User: A tryptophan sits on one strand of this site, with arginines nearby. The target is a DUF4115 domain-containing protein from Burkholderiaceae.

Target sequence: RAGVSAAAPAQPASVAVAAGQSMVELKVKQDSWFSVRDKSGKELFSGLVRGGEAKQVAGDGPFKVTIGNKAGLDTVAFDGKPVDPAKYSAARGNVARFTLP

Starting antibody Fv, numbered sequentially along each chain: VH: QVQLQESGPGLVKPSETLSLTCTVSGYSIDPNYEWGWIRQPPGKGLEWIGSIFGFGFTEYNPSLKTRVTISVDTSKNQFSLKLSSVTAADTAVYYCAREGEEYYDDDFHFIEAFAIWGQGTMVTVSS VL: QSALTQPPSASGSPGQSVTISCTGTSSNIGYGFEVSWYQQHPGKAPKLMIYEDSKRPSGVPDRFSGSKSGNTASLTVSGLQAEDEADYYCSSGTGDEPEVFGGGTKLTVL

Co-folded model of the target and the binder:
């Protein structure tokens, strides 16, 4: 038998990353607001992400990210790599706002 | 040009609920800005009451939290303040405000401070 | 009352510089939360003069400058003009709330 590795876990088919684009993913443990804008301020996504779920957003970075109910945040990933929590740990109140990458 | 305008009764009886509305023109309310209420008793300093963003995510001044509700009505392009169980101490000018933005270095930047203010409305709590 | 302490008044003569302080704690300004400054003329809404400790919004003259060191932020008004006579408020966030205002400083131009 060839040493074929197991297939990667299936990702939702609805999230495609075009060549040269990047992806940000938000996973939350509580319902949280998620907003992603490109550098020109164009909204790529805004909406509620329900606790226990994840949302992926693809586009041309850099991204301006806003997360409401910061206390409900589990993880943020950029191009599949966890974002350093220092990016948002000093955010005021229960709202995080930061740029990716 | 974004403009904010407060409206509501100028006189409220003690123990009742103060109810104000901020009407926004020149911009459709969206969840990415902090939309805030600030008050100022006559001759006194500014006091942040609370803010809303993300449609349904609110933060309130801890000293007022049990009495405050802020909500948004996107169909009317308005956000509102309700302050319950008022006393004479709640007599103040009430302002609504929004965070700002700037564009520099070919890039969009939030101004994480209240750059856009309404003109303010005086609310008197009196029997 | 306020976690941010400002002197109640300050004064200067036309053409001079005046500095207004805003002192917090290691848990707000000293932690690194950004400071903003607002100008308010009598009967008017506040106007944002400084954000992110030292940046000026478009339309604010460069004679208004902000700085921060340790637990203290400062607003300096240089080239003082009669129109600068107003109340000035600092603000900063904390981990628990996005906005706390200082008690305000009345600037008088002599």
């Amino acid at each position: 038998r060839a040493g074929v590795s197991a297939a990667a876990p299936a990702q939702p088919a609805s999230v495609a990353v075009a060549a040269g684009q990047s992806m940000v993913e938000l996973k939350v443990k509580q319902d949280s607001w998620f907003s992603v804008r490109d550098k020109s301020g164009k909204e790529l996504f805004s909406g509620l992400v329900r606790g226990g779920e994840a949302k992926q957003v693809a586009g041309d970075g850099p991204f301006k990210v806003t997360i409401g109910n910061k206390a409900g945040l589990d993880t943020v990933a950029f191009d599949g790599k966890p974002v350093d929590p220092a990016k948002y740990s000093a955010a005021r109140g229960n709202v995080a706002r930061f740029t990716l990458p | 040009q974004v403009q904010l305008q407060e409206s509501g009764p100028g006189l409220v009886k003690p123990s009742e609920t103060l109810s104000l509305t901020c009407t926004v023109s020149g911009y459709s309310i969206d969840p990415n800005y902090e939309w805030g209420w600030i008050r100022q008793p006559p001759g006194k300093g500014l006091e942040w009451i609370g803010s809303i963003f993300g449609f349904g995510f609110t933060e309130y001044n801890p000293s007022l939290k049990t009495r405050v509700t802020i909500s948004v009505d996107t169909s009317k392009n308005q956000f509102s303040l309700k302050l319950s169980s008022v006393t004479a101490a709640d007599t103040a000018v009430y302002y609504c405000a929004r965070e700002g933005e700037e564009y520099y270095d070919d890039d969009f930047h939030f101004i994480e401070a209240f750059a856009i203010w309404g003109q303010g409305t005086m609310v008197t709590v009196s029997s | 009352q306020s976690a941010l302490t400002q002197p109640p008044s300050a004064s200067g003569s036309p053409g001079q510089s005046v500095t207004i302080s805003c002192t917090g704690t290691s848990s707000n300004i000293g932690y690194g939360f950004e400071v903003s400054w607002y100008q308010q003329h009598p009967g008017k809404a506040p106007k944002l003069m400084i954000y992110e400790d030292s940046k000026r919004p478009s339309g604010v003259p460069d004679r208004f400058s902000g700085s921060k060191s340790g637990n203290t932020a400062s607003l300096t008004v240089s080239g003082l003009q009669a129109e600068d006579e107003a109340d000035y408020y600092c603000s900063s966030g904390t981990g628990d709330e996005p906005e706390v205002f200082g008690g305000g400083t009345k600037l008088t131009v002599l």

Model: The structures and effects I describe come from computational prediction, and real binding may differ. Each candidate is compared with the baseline, the best design so far.

User: Take heavy-chain E59D+Y104D+F110W with light-chain G95L. Heavy-chain Glu59 contacts target Gly93 and Asn94, and Phe110 lies against target Arg97; the other two contribute little contact. How does affinity compare?

Model: Predicted affinity is comparable, so the baseline stands. Asp59 keeps the hydrogen bond to Asn94's backbone, and Trp110 keeps Arg97 while reaching target Lys64. Preserving those contacts probably explains the tie.

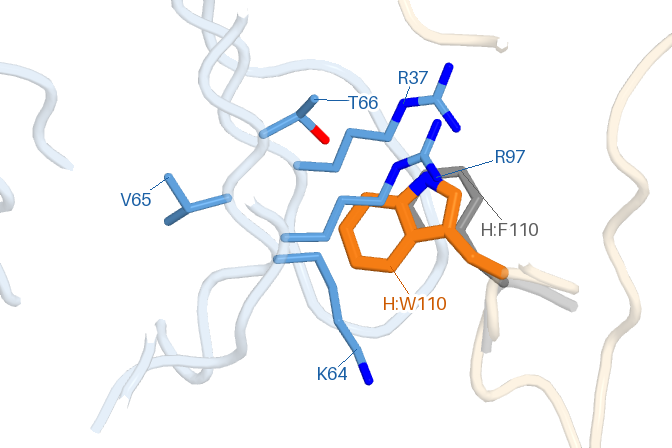
Heavy-chain F110W near target Arg37, Lys64 and Arg97, with the old side chain gray, the new orange and target residues blue. The close-ups each come from a single predicted structure, whose polar contacts are dashed; the text counts only contacts that most of the models share.

User: Heavy-chain Glu34 forms a salt bridge with target Arg92. What does E34L do to binding?

Model: Predicted binding improves greatly, making this the baseline. Leu34 only grazes target Val95 and Arg97, while heavy-chain Asn32 gains hydrogen bonds to target Trp33 and Ser46. Perhaps shedding a charge that is costly to bury lets the neighboring loop settle.

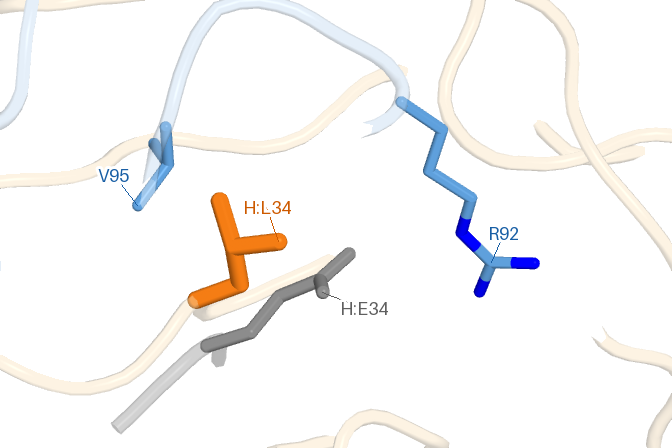
Heavy-chain E34L with target Arg92 and Val95.

User: Heavy-chain Glu99 pairs with target Arg97. Does E99D make the binder less sticky?

Model: No, it is modelled as equally sticky and is not kept. The shorter acid still bridges to Arg97, so charge seems to matter more than reach.

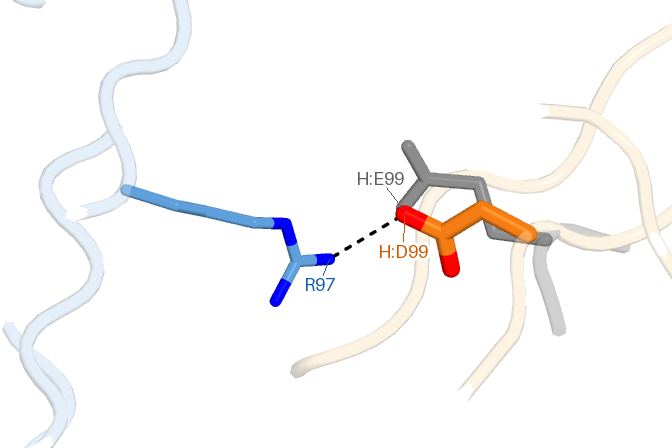
Heavy-chain E99D with target Arg97.

User: Imagine heavy-chain F110Q with light-chain D96N. Phe110 rests on target Arg37 and Arg97, and Asp96 has no steady contact. Where does affinity go?

Model: It is predicted to fall sharply, and the candidate is dropped. Gln110 touches target Lys64 and Arg97 but leaves Arg37, and heavy-chain Asn32 loses its bond to target Trp33. Glutamine may cover the arginines poorly, though D96N could share the blame.

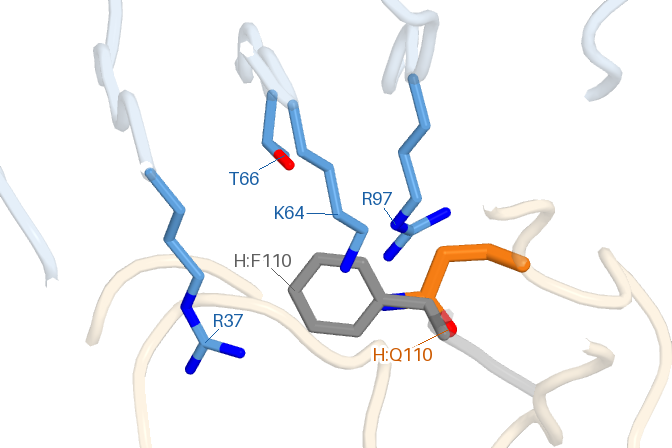
Heavy-chain F110Q among target Arg37, Lys64, Thr66 and Arg97.

User: Heavy-chain Phe57 spreads across target Asp31, Ser32, Trp33, Leu48 and Asn69. Characterise F57H+F110I, which also replaces that ring on the arginines.

Model: Computed binding is badly impaired, so neither stays. His57 leaves that whole patch for target Val95, and Ile110 retains only Arg97. The smaller, more polar histidine is a plausible cause, but the replacements are not separated.

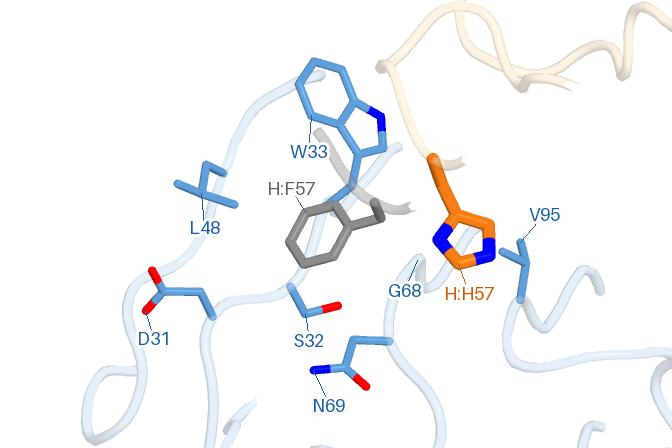
Heavy-chain F57H with target Ser32, Trp33, Leu48, Asn69 and Val95.

User: Heavy-chain Phe55 leans on target Trp33, and light-chain Gly93 brushes target Arg92. Is the binder less sticky with heavy-chain F55L and light-chain G93N?

Model: No, predicted stickiness holds, as does the baseline. Leu55 makes only slight contact with Trp33, and Asn93 skims the Arg92 loop. Heavy-chain Glu99 gains a bridge to Arg92, possibly offsetting lost light-chain contacts there.

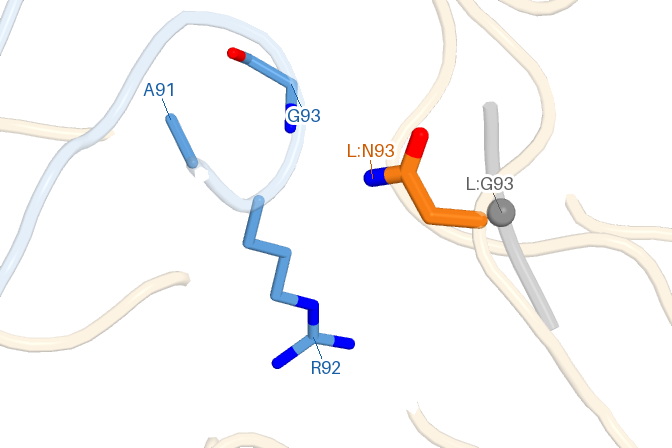
Light-chain G93N with target Ala91, Arg92 and Gly93.

User: Suppose only heavy-chain F110L changes, at the ring touching target Arg37 and Arg97. How does affinity compare?

Model: Expected affinity is roughly unchanged, and Phe110 stays. Leucine keeps Arg97 without Arg37, suggesting that a nonpolar side chain can serve here without being aromatic.

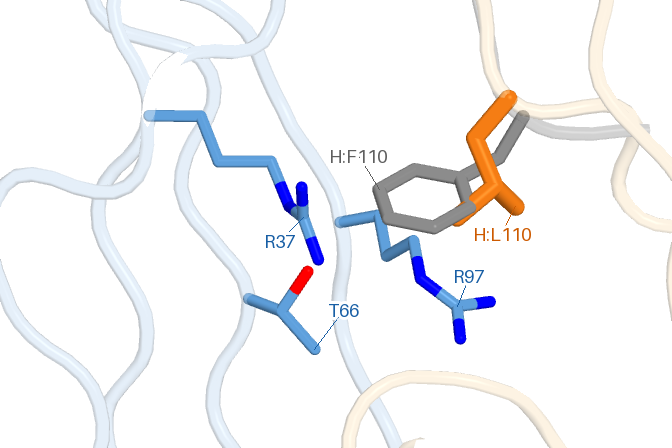
Heavy-chain F110L with target Arg37, Thr66 and Arg97.

User: Heavy-chain Phe53 nestles against target Trp33, Thr66, Gly68 and Val95; light-chain Phe33 touches target Arg92. What follows from heavy-chain F53W with light-chain F33P?

Model: Predicted binding is much worse, and both are discarded. The pose shifts: Trp53 lies against target Arg92, Val95 and Arg97, while Pro33 has no steady contact. The larger ring may not fit the original spot, or proline may distort its loop.

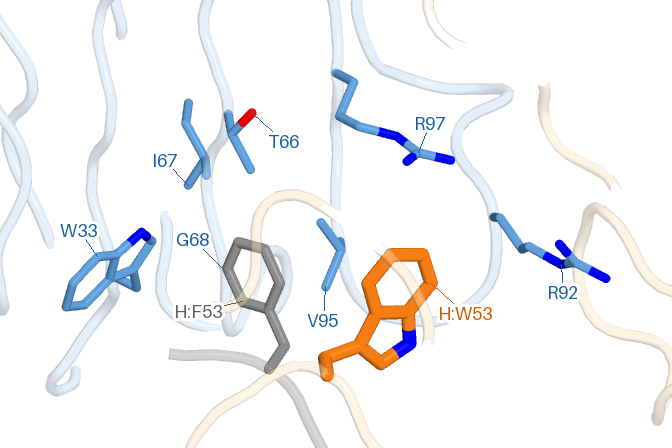
Heavy-chain F53W with target Trp33, Thr66, Gly68, Arg92, Val95 and Arg97.

User: Does light-chain F33M alone, replacing the ring on target Arg92, reduce stickiness?

Model: No, it is computed to be equally sticky, leaving the baseline in place. Met33 settles on target Ala90, apparently trading one packing contact for another.

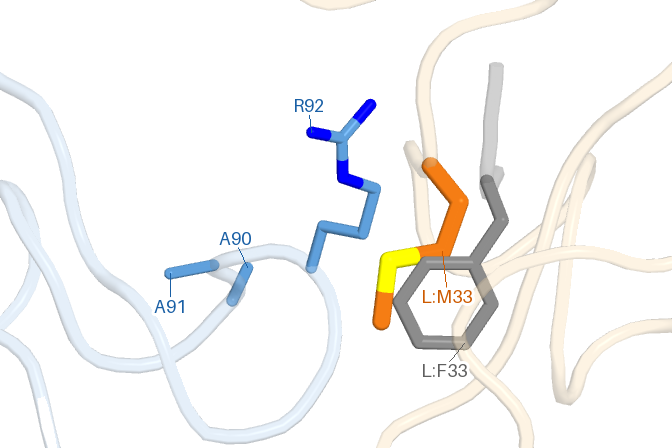
Light-chain F33M with target Ala90, Ala91 and Arg92.

User: Heavy-chain Gly54 grazes target Trp33, and Gly56 has no steady partner. What affinity would G54A+G56V have?

Model: Higher, by prediction, and this becomes the baseline. Ala54's methyl group meets Trp33, while Val56 stays off the target. Added packing or a stiffer loop could explain the gain.

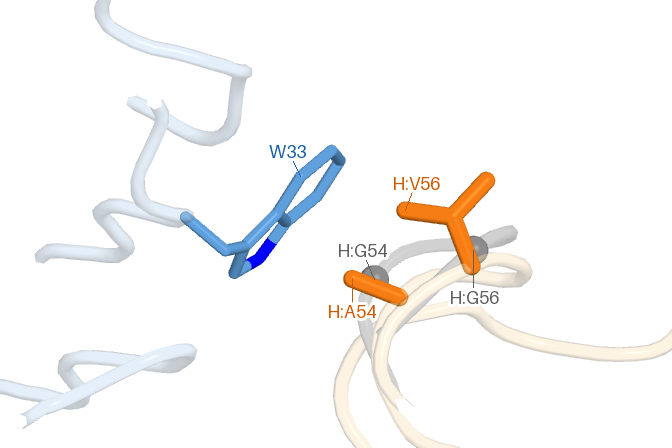
Heavy-chain G54A+G56V with target Trp33.

User: Characterise heavy-chain A54G with light-chain F33Y. Ala54 touches target Trp33, and Phe33 now covers target Ala90, Ala91 and Arg92.

Model: Predicted binding is unchanged, so the baseline remains. Tyr33 keeps only Arg92. Gly54 recedes from Trp33, but heavy-chain Phe55 and Phe57 move onto it. Ala54 therefore may not account for the previous gain alone.

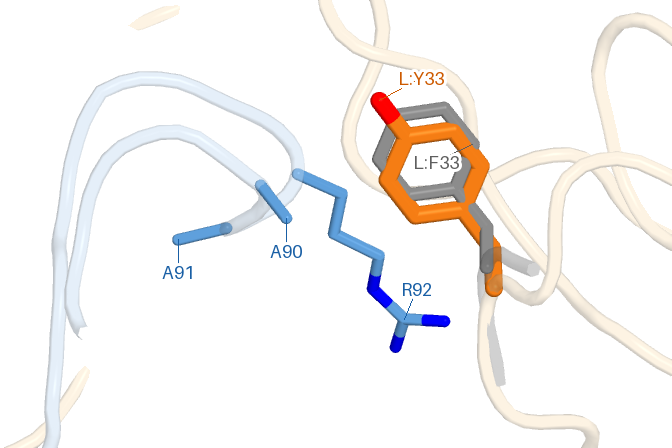
Light-chain F33Y with target Ala90, Ala91 and Arg92.

User: Consider heavy-chain N32D+E99D with light-chain G93P+G95L. Asn32 hydrogen-bonds to target Trp33, Ser35, Glu43, Ser46 and Arg97; Glu99 bridges to Arg97. The glycines skim the target's Arg92 loop. Less sticky?

Model: No, it is predicted to be stickier, and all four carry forward. Asp32 keeps the Trp33, Ser35 and Arg97 bonds and adds a salt bridge to target Arg37. Asp99 switches to Arg92, Pro93 presses against that arginine, and Leu95 makes no steady contact. An acid plausibly suits this basic patch, but no single replacement can be credited.

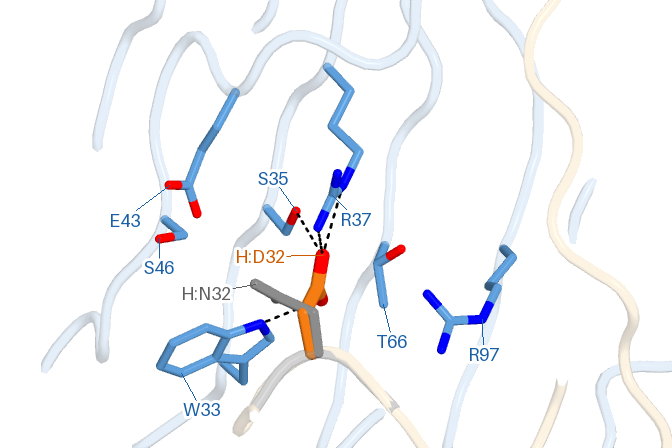
Heavy-chain N32D with target Trp33, Ser35, Arg37 and Arg97.

User: Heavy-chain Phe108 lies on target Arg37, Ser40 and Gly41, and its backbone bonds to target Lys39 and Lys64. How does F108E compare in affinity?

Model: Modelled affinity is far lower, so Phe108 stays. Glu108 holds no steady contact despite the positive charges nearby. The ring probably seats this loop so that its backbone bonds can form.

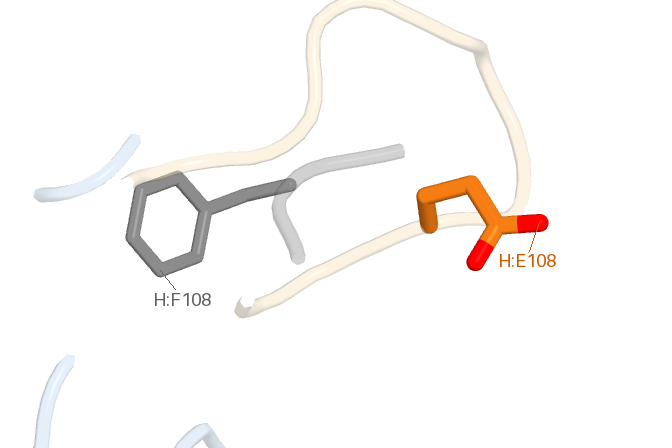
Heavy-chain F108E, with the old binder laid onto the new pose and no target residue near enough to draw.

User: What about heavy-chain D32P+Y103I+D107R with light-chain F33H? Asp32 bonds to target Trp33, Ser35, Arg37 and Arg97, Tyr103 to target Ser40, and Asp107 to target Lys64. Phe33 touches target Ala90.

Model: Predicted binding suffers heavily, and the candidate is set aside. Pro32 retains just the backbone bond to Arg97, and the other three scarcely reach the target. Lost polar bonds and a positive charge near lysines are likely contributors, in unknown shares.

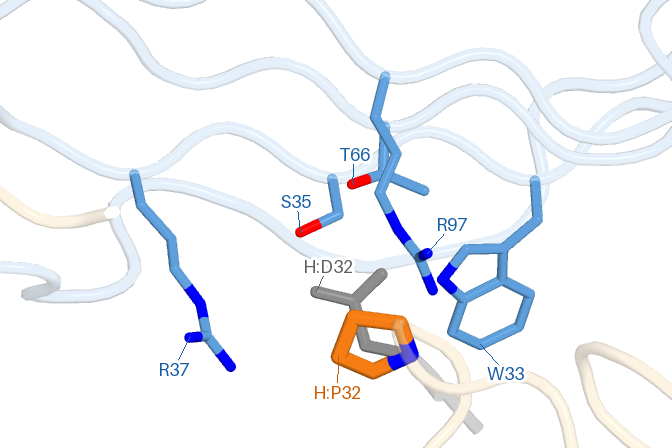
Heavy-chain D32P with target Trp33, Ser35, Arg37 and Arg97.

User: Heavy-chain Phe110 still contacts target Arg37 and Arg97, and Ala113 brushes target Arg92. Does F110Y+A113E make it less sticky?

Model: Yes, less sticky in the prediction, so the baseline holds. Yet Tyr110 hydrogen-bonds to Arg37 and Arg97, and Glu113 bridges to Arg92. Heavy-chain Tyr103 loses its bond to target Ser40, but the contacts do not clearly explain the decline.

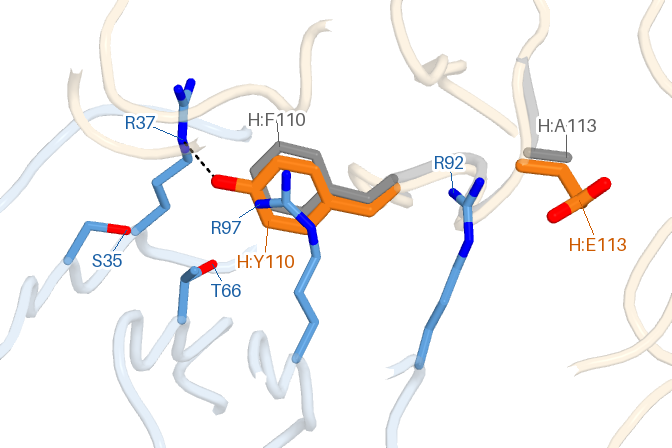
Heavy-chain F110Y+A113E with target Arg37, Arg92 and Arg97.

User: Light-chain Phe33 rests on target Ala90. How would F33N alone affect affinity?

Model: Predicted affinity is lower, and Phe33 is retained. Asn33 has no steady contact, and light-chain Tyr31 also leaves Ala90. Since methionine and tyrosine are tolerated, this position seems to need a sizeable, largely nonpolar side chain.

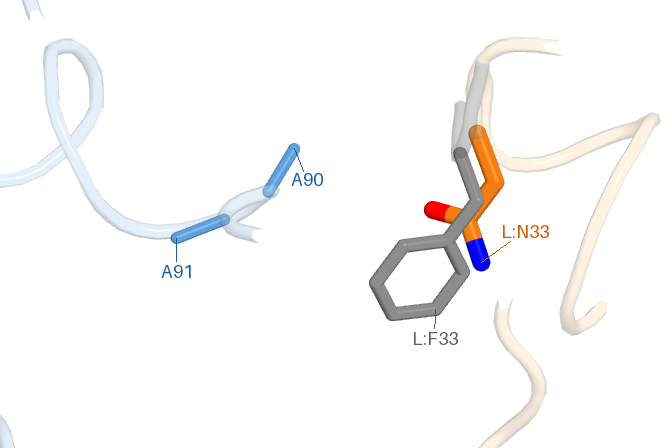
Light-chain F33N with target Ala90 and Ala91.

User: Which design comes out best?

Model: The one carrying heavy-chain N32D+E34L+G54A+G56V+E99D and light-chain G93P+G95L. It is predicted to bind far better than the start, with a confidently modelled interface.

Final sequence: VH: QVQLQESGPGLVKPSETLSLTCTVSGYSIDPDYLWGWIRQPPGKGLEWIGSIFAFVFTEYNPSLKTRVTISVDTSKNQFSLKLSSVTAADTAVYYCARDGEEYYDDDFHFIEAFAIWGQGTMVTVSS VL: QSALTQPPSASGSPGQSVTISCTGTSSNIGYGFEVSWYQQHPGKAPKLMIYEDSKRPSGVPDRFSGSKSGNTASLTVSGLQAEDEADYYCSSPTLDEPEVFGGGTKLTVL

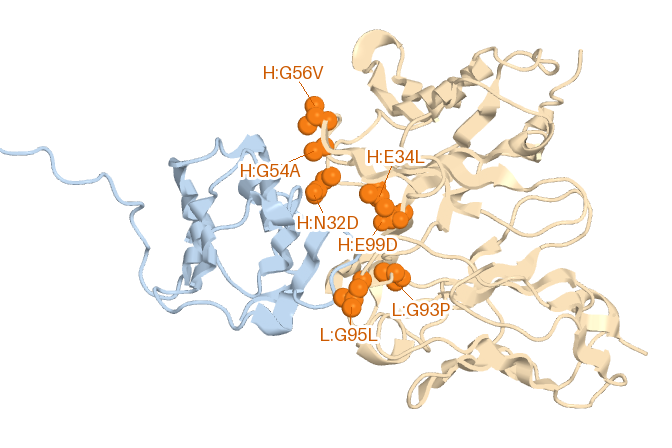
The final complex, target pale blue and binder pale orange, with side chains that differ from the start as orange spheres.

User: What does this target want from a binder?

Model: The predictions favor nonpolar packing supported by well-placed acids. Heavy-chain Phe53 and Phe57 cover the surface around target Trp33, Phe108 holds the Lys39 loop, and position 110 meets Arg97 with phenylalanine or leucine. Light-chain position 33 suits a large nonpolar side chain near target Ala90. Heavy-chain Asp32, Asp99 and Asp107 pair with target Arg37, Arg92 and Lys64, respectively.

The clearest things to avoid are glutamate at heavy-chain 34 or 108 and asparagine at light-chain 33. Combined replacements also cast suspicion on heavy-chain Pro32, Trp53, His57 and polar groups at 110. An extra salt bridge is no guarantee on this basic surface: the largest predicted gain comes from a replacement that removes one.